Side-chain swaps in a minibinder against a pyridoxamine 5'-phosphate oxidase family protein

The target was a pyridoxamine 5'-phosphate oxidase family protein from Streptosporangiales.

Target sequence: MSPQSPASPVSRELSRDEGLRFLGNVSFGRIVFISRAMPALRLVSHAMDDDALLVGLPYDSAIASLLSQVTRVVYEADLMDAATRLGWSVVLTGRAGLVEDPRELMRARRSLRPLPGERIDVVMRIRPELVTGFDIRAAGAPG

Starting binder sequence: MEDRDRDPISDFSLRAILEAIADLFGIDDLDDFDDFLDSFLESQEQEFGSHHPDYRDVVEEFREEYRRRR

Predicted starting complex, target first:
């Protein structure tokens, strides 16, 4: 029996479209934004809506600051298997805006799956500007 | 001394976030950038607790690398 690993994992950079598809495979991630010159990072639920990302957020002072100005944000989500060390990570940057249309809000709330203890008081739409990511797979694995 | 292998996948995710933040917000002033990284580290620890126990190490490595790029 060979104790050597069968092959080293391979890392591949994701295209924009691939990154957006991978984001659709999970339901939460991390949003990072600047609130009054201070960074804020929040673990939030998300759902894909075409090319855009819908994010649920509680209403508090940091979120109020975000809503009061046009703000670019960073969003990251990933799915990594700790045992195999295989998986993917996607980081996107984009412009965040409040979802105000009641029909859109209703659909968003049905799509979002809140984390334990999470309040979804508002929904933000993030329109991606840059999407980057990587996918680590076992060598020779089918795509 | 630290002797266990780092989890390169977790480090890649955190580093990708830090790269995106640096690029998006245009943090070119070294003093402002250092303050930002300190604030980010604090925010990360508060939000995720010890989910990624080596956040400080990754942030410090990123800080040193970014200073060299200037």
């Amino acid at each position: 029996m060979s104790p050597q690993s069968p092959a080293s994992p391979v890392s591949r950079e994701l295209s924009r479209d691939e990154g957006l598809r991978f984001l659709g495979n999970v339901s939460f991630g991390r949003i990072v934004f600047i609130s009054r010159a201070m960074p804020a990072l929040r673990l939030v639920s998300h759902a894909m809506d075409d090319d855009a990302l819908l994010v649920g957020l509680p209403y508090d002072s940091a979120i109020a600051s975000l809503l009061s100005q046009v703000t670019r944000v960073v969003y990251e989500a990933d799915l990594m298997d700790a045992a195999t060390r295989l998986g993917w990570s996607v980081v996107l940057t984009g412009r965040a805006g409040l979802v105000e249309d009641p029909r859109e809000l209703m659909r968003a709330r049905r799509s979002l799956r809140p984390l334990p203890g999470e309040r979804i008081d508002v929904v933000m739409r993030i329109r991606p500007e840059l999407v980057t990511g990587f996918d680590i797979r076992a060598a020779g694995a089918p795509g | 001394m630290e002797d266990r292998d780092r989890d390169p996948i977790s480090d890649f995710s955190l580093r990708a976030i830090l790269e995106a933040i640096a690029d998006l917000f245009g943090i070119d002033d070294l003093d402002d950038f250092d303050d930002f990284l300190d604030s980010f580290l604090e925010s990360q620890e508060q939000e995720f607790g010890s989910h990624h126990p080596d956040y400080r190490d990754v942030v410090e490595e990123f800080r040193e690398e970014y200073r060299r790029r200037r």

All structures and outcomes here were computed, and none was measured by experiment.

The A20Y/S39V/E47I variant was predicted to bind the target worse than the starting design. Originally, binder Ala20 lay against target Val74, Ser39 grazed target Met38 and Pro39, and Glu47 rested on target Arg42. The variant could not be placed on the target with confidence, so there were no new contacts to read. Tyrosine may have been too large for the alanine's space, but no single swap could be blamed. The starting sequence remained the working design.

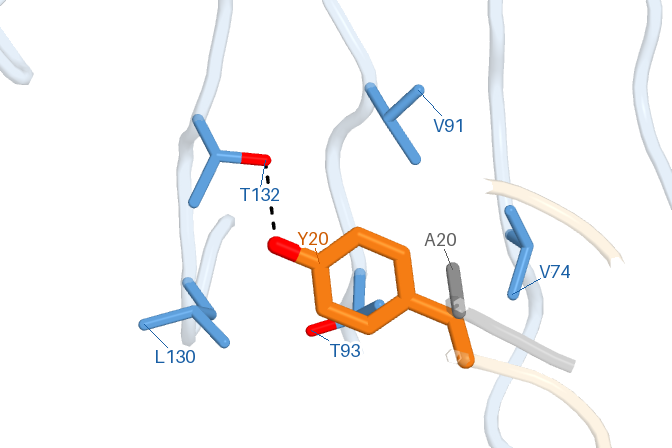
A20Y near target Val74, Val91 and Thr93, with the old side chain gray, the new one orange and the target's residues blue. Here and below, any dashes link polar atoms that lie close in one sampled model; the description keeps to bonds found in a majority of the models.

The predicted affinity of the S13A variant, set against the working design, came out ahead. Ser13, in the binder's second helix, had only brushed target Glu76, Asp78 and Ser89, whereas Ala13 settled against Glu76. Alanine favors a helix more than serine does, and it may also have helped to remove a hydroxyl that made no steady hydrogen bond to the target. The swap was kept.

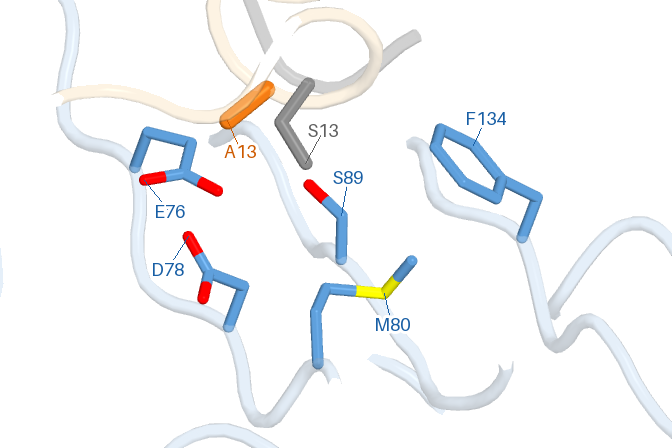
S13A with target Glu76, Asp78 and Ser89.

The computed binding outcome for A16V/I21L/F48Y was a loss. Binder Ala16 had been in light contact with target Ser89, Val91 and Phe134, and Ile21 with target Val32 and Val74, while Phe48 had no consistent partner. No reliable binding position emerged for the variant. Valine's branching close to the backbone can strain a helix, and leucine fills space differently from isoleucine, but the cause stayed unresolved. All three swaps were dropped.

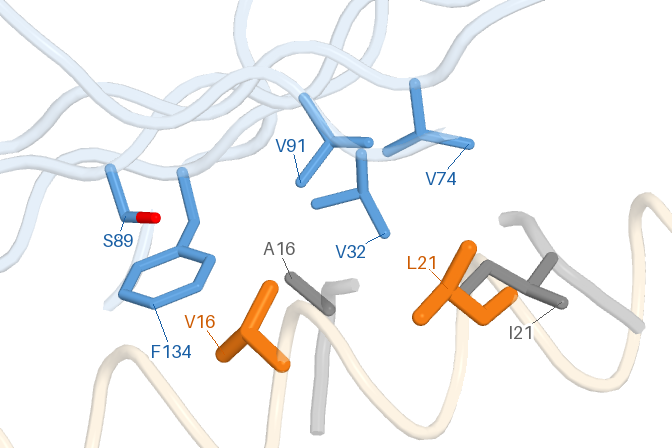
I21L and A16V with target Val32, Val74, Ser89, Val91 and Phe134.

With D11Y/A20N/L24Y/F36W, the modelled complex weakened. Binder Asp11 had made no lasting contact, but Ala20 had met target Val74, Leu24 target Arg72, and Phe36 target Ile34 and Pro39. The variant's placement was again uncertain. Enlarging three contacting side chains at once could have crowded the interface, although none was tested alone. The working design was unchanged.

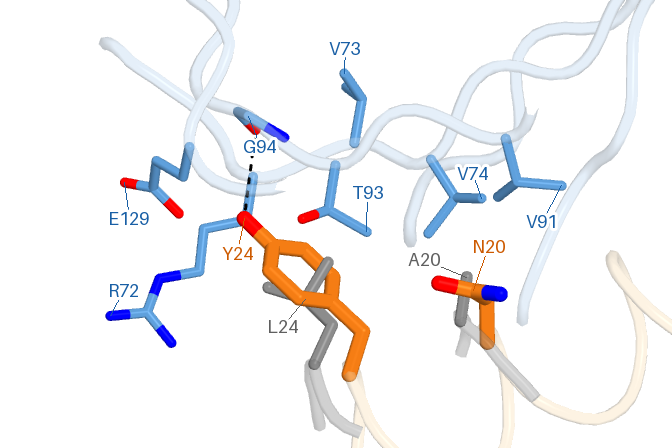
L24Y and A20N with target Arg72, Val73, Val74 and Thr93.

For the Q44L variant, predicted binding was stronger than that of the working design. Position 44, in the binder's third helix, only skimmed target Leu41 as either glutamine or leucine. The new contact came from binder Phe48, one turn along, which now leaned on Leu41. Replacing an amide with a hydrocarbon side chain plausibly gave that target leucine more compatible surroundings. Leu44 was carried forward.

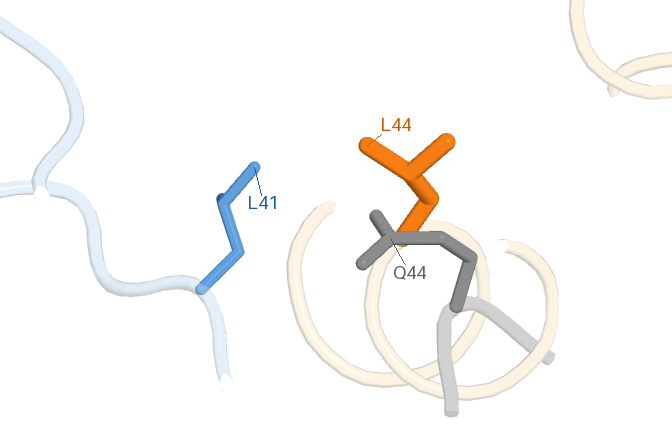
Q44L beside target Leu41.

The S43E variant was expected to bind about as well as the working design. Binder Ser43 had formed a hydrogen bond to the backbone of target Leu41. Glu43 also bonded to that backbone, lay against target Ala40 and Leu41, and formed a salt bridge with target Arg42. The extra contacts brought no net benefit, perhaps because pairing charges means giving up water and immobilizing a flexible side chain. Serine stayed.

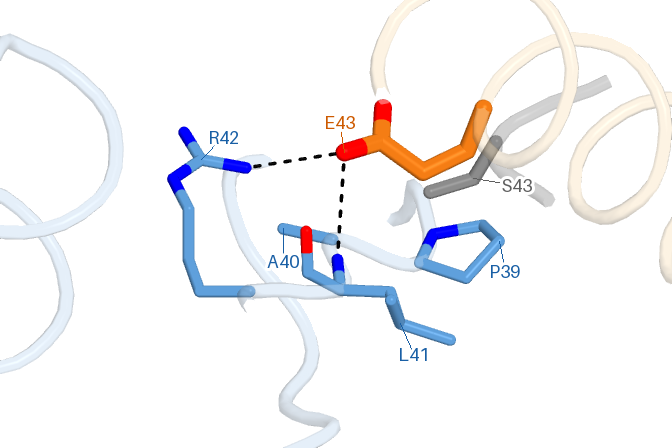
S43E with target Ala40, Leu41 and Arg42.

In predicted affinity, the E2R/I21V/D35R/S39A variant came out ahead of the working design. Binder Val21 preserved isoleucine's contacts with target Val32 and Val74, and Ala39 preserved serine's with target Met38 and Pro39. Position 2 stayed clear of the target, while Arg35 gained a glancing contact with Met38. Further along the third helix, Leu44 now sat firmly on target Leu41 and Glu47 reached target Leu43. A better seating of this helix may have contributed, as may the reduced negative charge of a very acidic binder. No swap could be credited individually, and all four entered the working design.

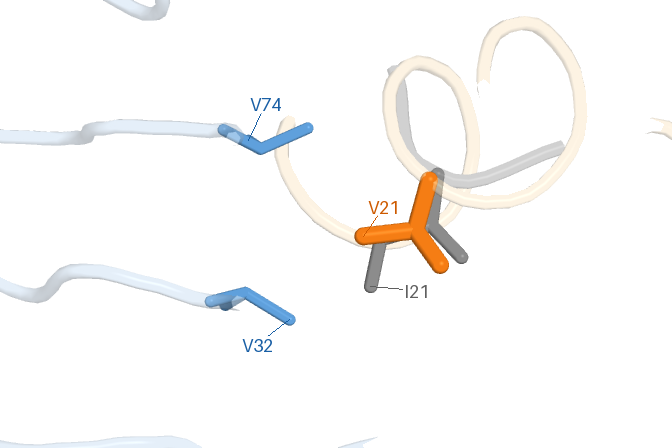
I21V with target Val32 and Val74.

The modelled outcome for D7Y was a gain in binding. Asp7, in the binder's first helix, had no steady partner on the target. Tyr7 reached a hydrophobic group formed by target Phe28, Leu43, Leu115 and Pro116. Nearby, binder Asp3 picked up target Pro116 and Arg4 picked up target Leu43. A broad aromatic ring suits such a surface far more than a short carboxylate does, and it appeared to draw the first helix into the interface. Tyr7 was retained.

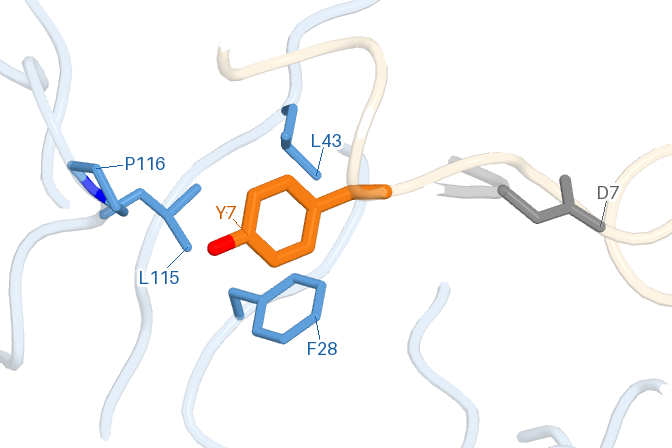
D7Y with target Phe28, Leu43, Leu115 and Pro116, the old binder laid onto the new pose.

After L24A, the complex was predicted to hold together about as before. Binder Leu24 had covered target Arg72, Val73, Val74 and Thr93, while Ala24 made only faint contact with Arg72, Val74 and Thr93. Binder Phe25, however, gained contacts with Arg72 and Val74. This neighbor may have compensated for the missing bulk, so the result did not show that the patch could be left bare. The working design kept Leu24.

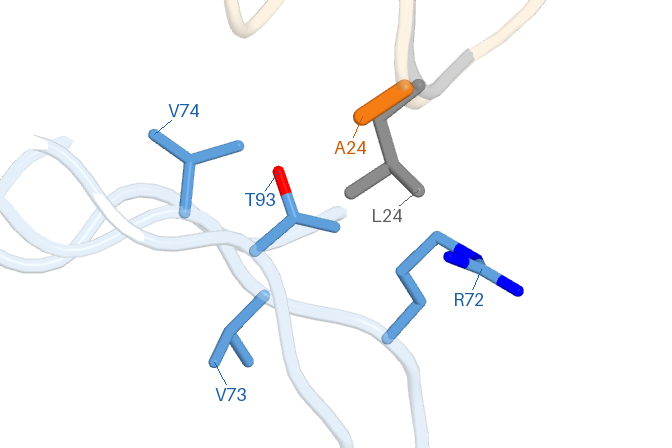
L24A with target Arg72, Val73, Val74 and Thr93.

The computed binding of the I9W variant was far weaker than that of the working design. Ile9, in the loop between the binder's first two helices, had rested on target Arg30. Trp9 kept that contact, reached target Leu41 and hydrogen-bonded to target Glu76. Binder Ile17 gained target Val32 and Val74, and Glu47 gained Leu41, but Leu44 lost its hold on Leu41. The large ring may have intruded between the third helix and that leucine, though the contacts alone did not account for so large a loss. The swap was discarded.

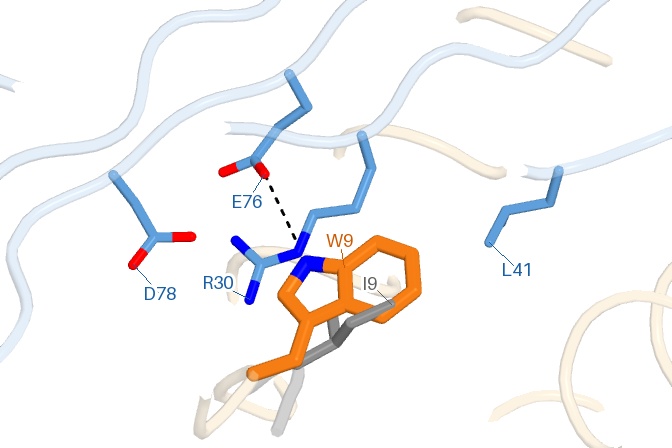
I9W with target Arg30, Leu41 and Glu76.

The F40N variant was predicted to bind much worse than the working design. Phe40, in the binder's third helix, had bridged target Val32, Pro39 and Leu41. Asn40 left all three for target Met38, and the binder shifted on the target. Binder Ala16, Phe25 and Glu47 found new partners, while Asp3, Tyr7 and Phe12 lost target Pro116, Leu115 and Ser89, respectively. A short polar side chain apparently could not fill this hydrophobic site, and the effects spread to the other helices. Phe40 remained.

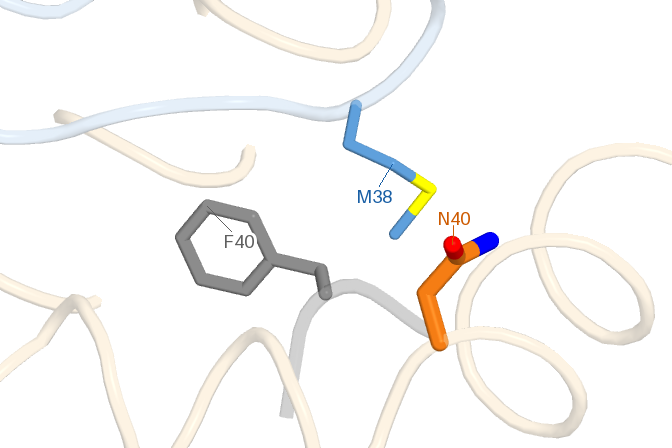
F40N with target Met38, the old binder laid onto the new pose.

Set against the working design, the modelled affinity of the I9P variant came out ahead. Binder Pro9 lay on target Arg30, as isoleucine had, and the differences appeared in the first helix. Binder Asp3 and Arg6 now met target Phe28, and the backbone of Arg6 hydrogen-bonded to Arg30. The contacts of Asp3 with target Pro116 and of Arg4 with target Leu43 disappeared. Proline restricts the backbone and may have held the loop in a shape that presented this helix more favorably, without tryptophan's bulk. Pro9 joined the working design.

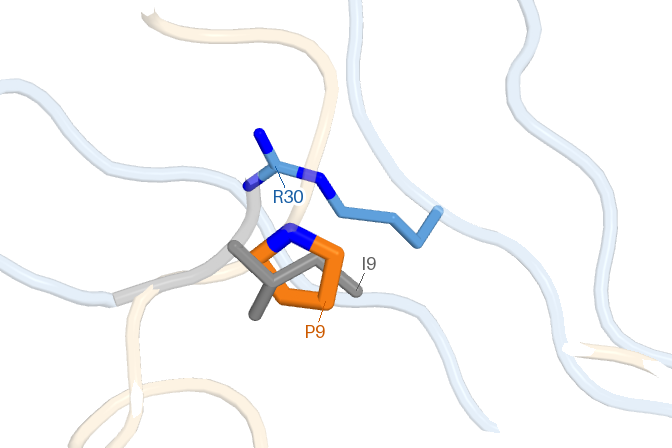
I9P beside target Arg30.

For R6L/A20R/F36V, the predicted binding outcome was a loss. Binder Arg6 had lain against target Phe28 and Leu79, with hydrogen bonds from its backbone to target Arg30 and from its side chain to the backbone of target Asp78. Leu6 kept none of this, and binder Asp3 also left Phe28. Val36 still met target Pro39 but no longer reached Ile34, as phenylalanine had. Arg20 held alanine's contact with target Val74 and added Val91, Leu130 and a hydrogen bond to Thr132, while binder Ala16 also settled on Val91. The losses at positions 6 and 36 may have outweighed these additions, but the swaps were not separated. None was kept.

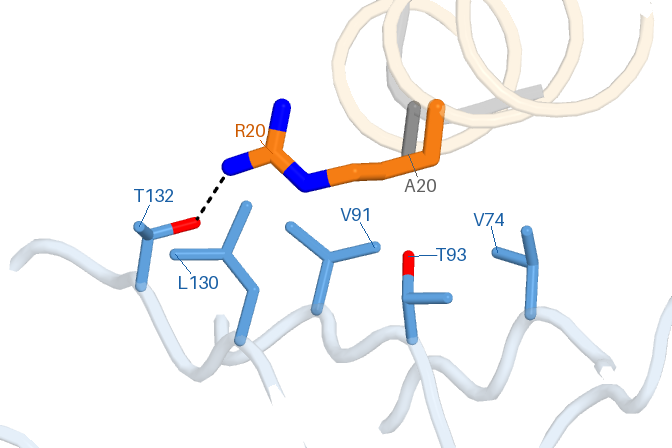
A20R with target Val74, Val91, Leu130 and Thr132.

Under F40M, the computed strength of the complex stayed about the same. Binder Met40 maintained phenylalanine's contacts with target Val32 and Pro39 and gave up the one with Leu41. Taken with the asparagine result, this suggested that the site needed a sizeable hydrophobic side chain but not necessarily a ring. The working design continued with Phe40.

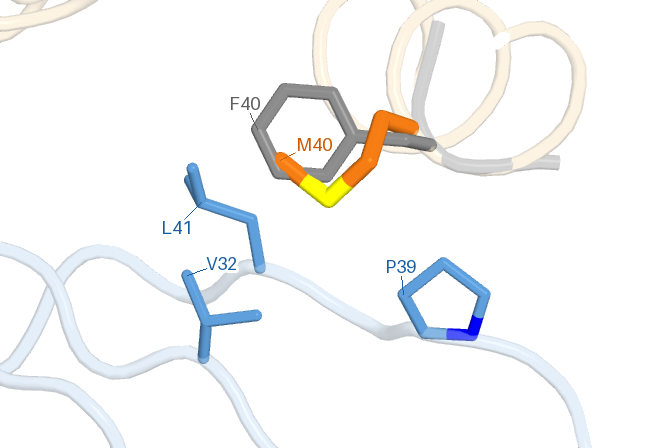
F40M with target Val32, Pro39 and Leu41.

When S43E was tried on the updated working design, predicted binding was weaker. Like serine, binder Glu43 touched target Ala40 and hydrogen-bonded to the backbone of Leu41, and it again added a salt bridge with target Arg42. Binder Phe25 gained target Phe33, and Glu47 gained Leu41. However, binder Asp3 and Arg6 both lost target Phe28, and the Arg6 backbone lost its bond to target Arg30. These contacts had arrived with Pro9, after the earlier S43E test, which might explain why a once neutral swap now carried a cost. Ser43 was left in place.

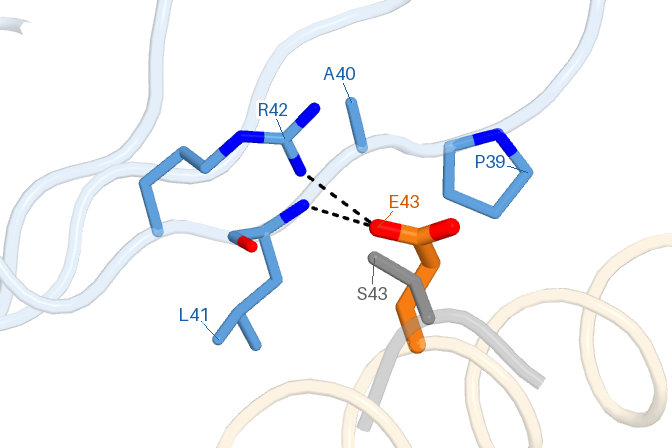
S43E with target Pro39, Ala40, Leu41 and Arg42.

The F25A/L30P/Q46E variant was predicted to bind better than the working design. Binder Phe25 had pressed against target Ile34, which Ala25 only grazed. Binder Leu24 now reached Ile34, and Phe36 gained target Ala37. Binder positions 30 and 46 had no stable target contact before or after. Removing the ring may have let its neighbors settle closer, and proline may have shaped the start of the third helix, but the credit could not be divided. All three swaps were kept.

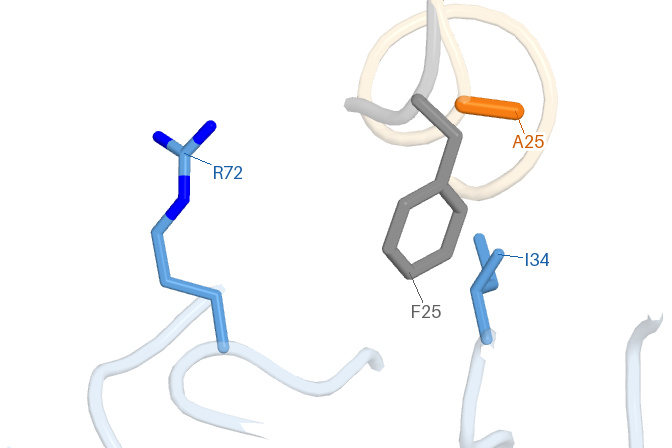
F25A with target Ile34 and Arg72.

That variant was the best design overall, with a confidently modelled interface and far better predicted binding than the start. It carried E2R/D7Y/I9P/S13A/I21V/F25A/L30P/D35R/S39A/Q44L/Q46E.

Final binder sequence: MRDRDRYPPSDFALRAILEAVADLAGIDDPDDFDRFLDAFLESLEEEFGSHHPDYRDVVEEFREEYRRRR

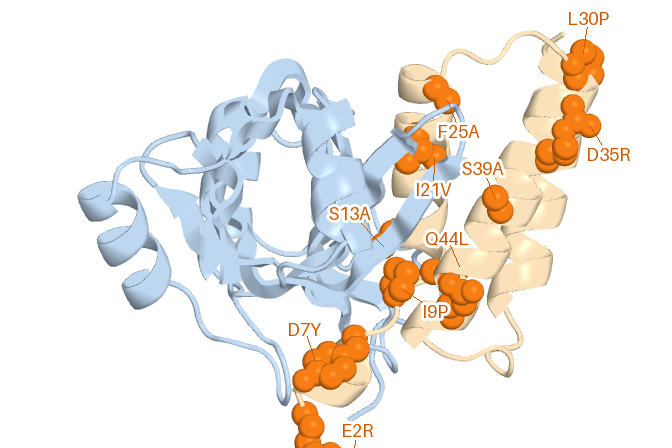
The whole final complex, with the target pale blue, the binder pale orange and the side chains that differ from the start shown as orange spheres.

For this target, the predictions favored a binder that covered the hydrophobic faces of its strands with closely fitted side chains. In the third helix, that meant phenylalanine or methionine at position 40 over target Val32 and Pro39, Leu44 and Phe48 around target Leu41, and Phe36 against target Ile34 and Pro39. Ser43 was enough to hydrogen-bond to the target backbone. In the first helix, they favored aromatic Tyr7 against target Phe28, Leu43 and Leu115, followed by a compact proline in the loop at position 9. Arg6 supplied hydrogen bonds there, although its value was never isolated.

In the second helix, the favored design had alanine at position 13 against target Glu76, Phe12 on target Phe134 and Ile136, and aliphatic Ala20, Val21 and Leu24 around target Val74. Alanine was tolerated at 24 with Phe25 beside it, and at 25 with Leu24 beside it, but the two were never trimmed together. The predictions argued most strongly against a short polar residue at 40 and tryptophan at 9, and gave no support to glutamate at 43 despite its salt bridge. Every variant with a larger residue at 20 also lost ground, though always alongside other swaps. Overall, they favored swaps that helped neighboring residues seat on the target, and a new polar contact did not make up for disturbing that fit.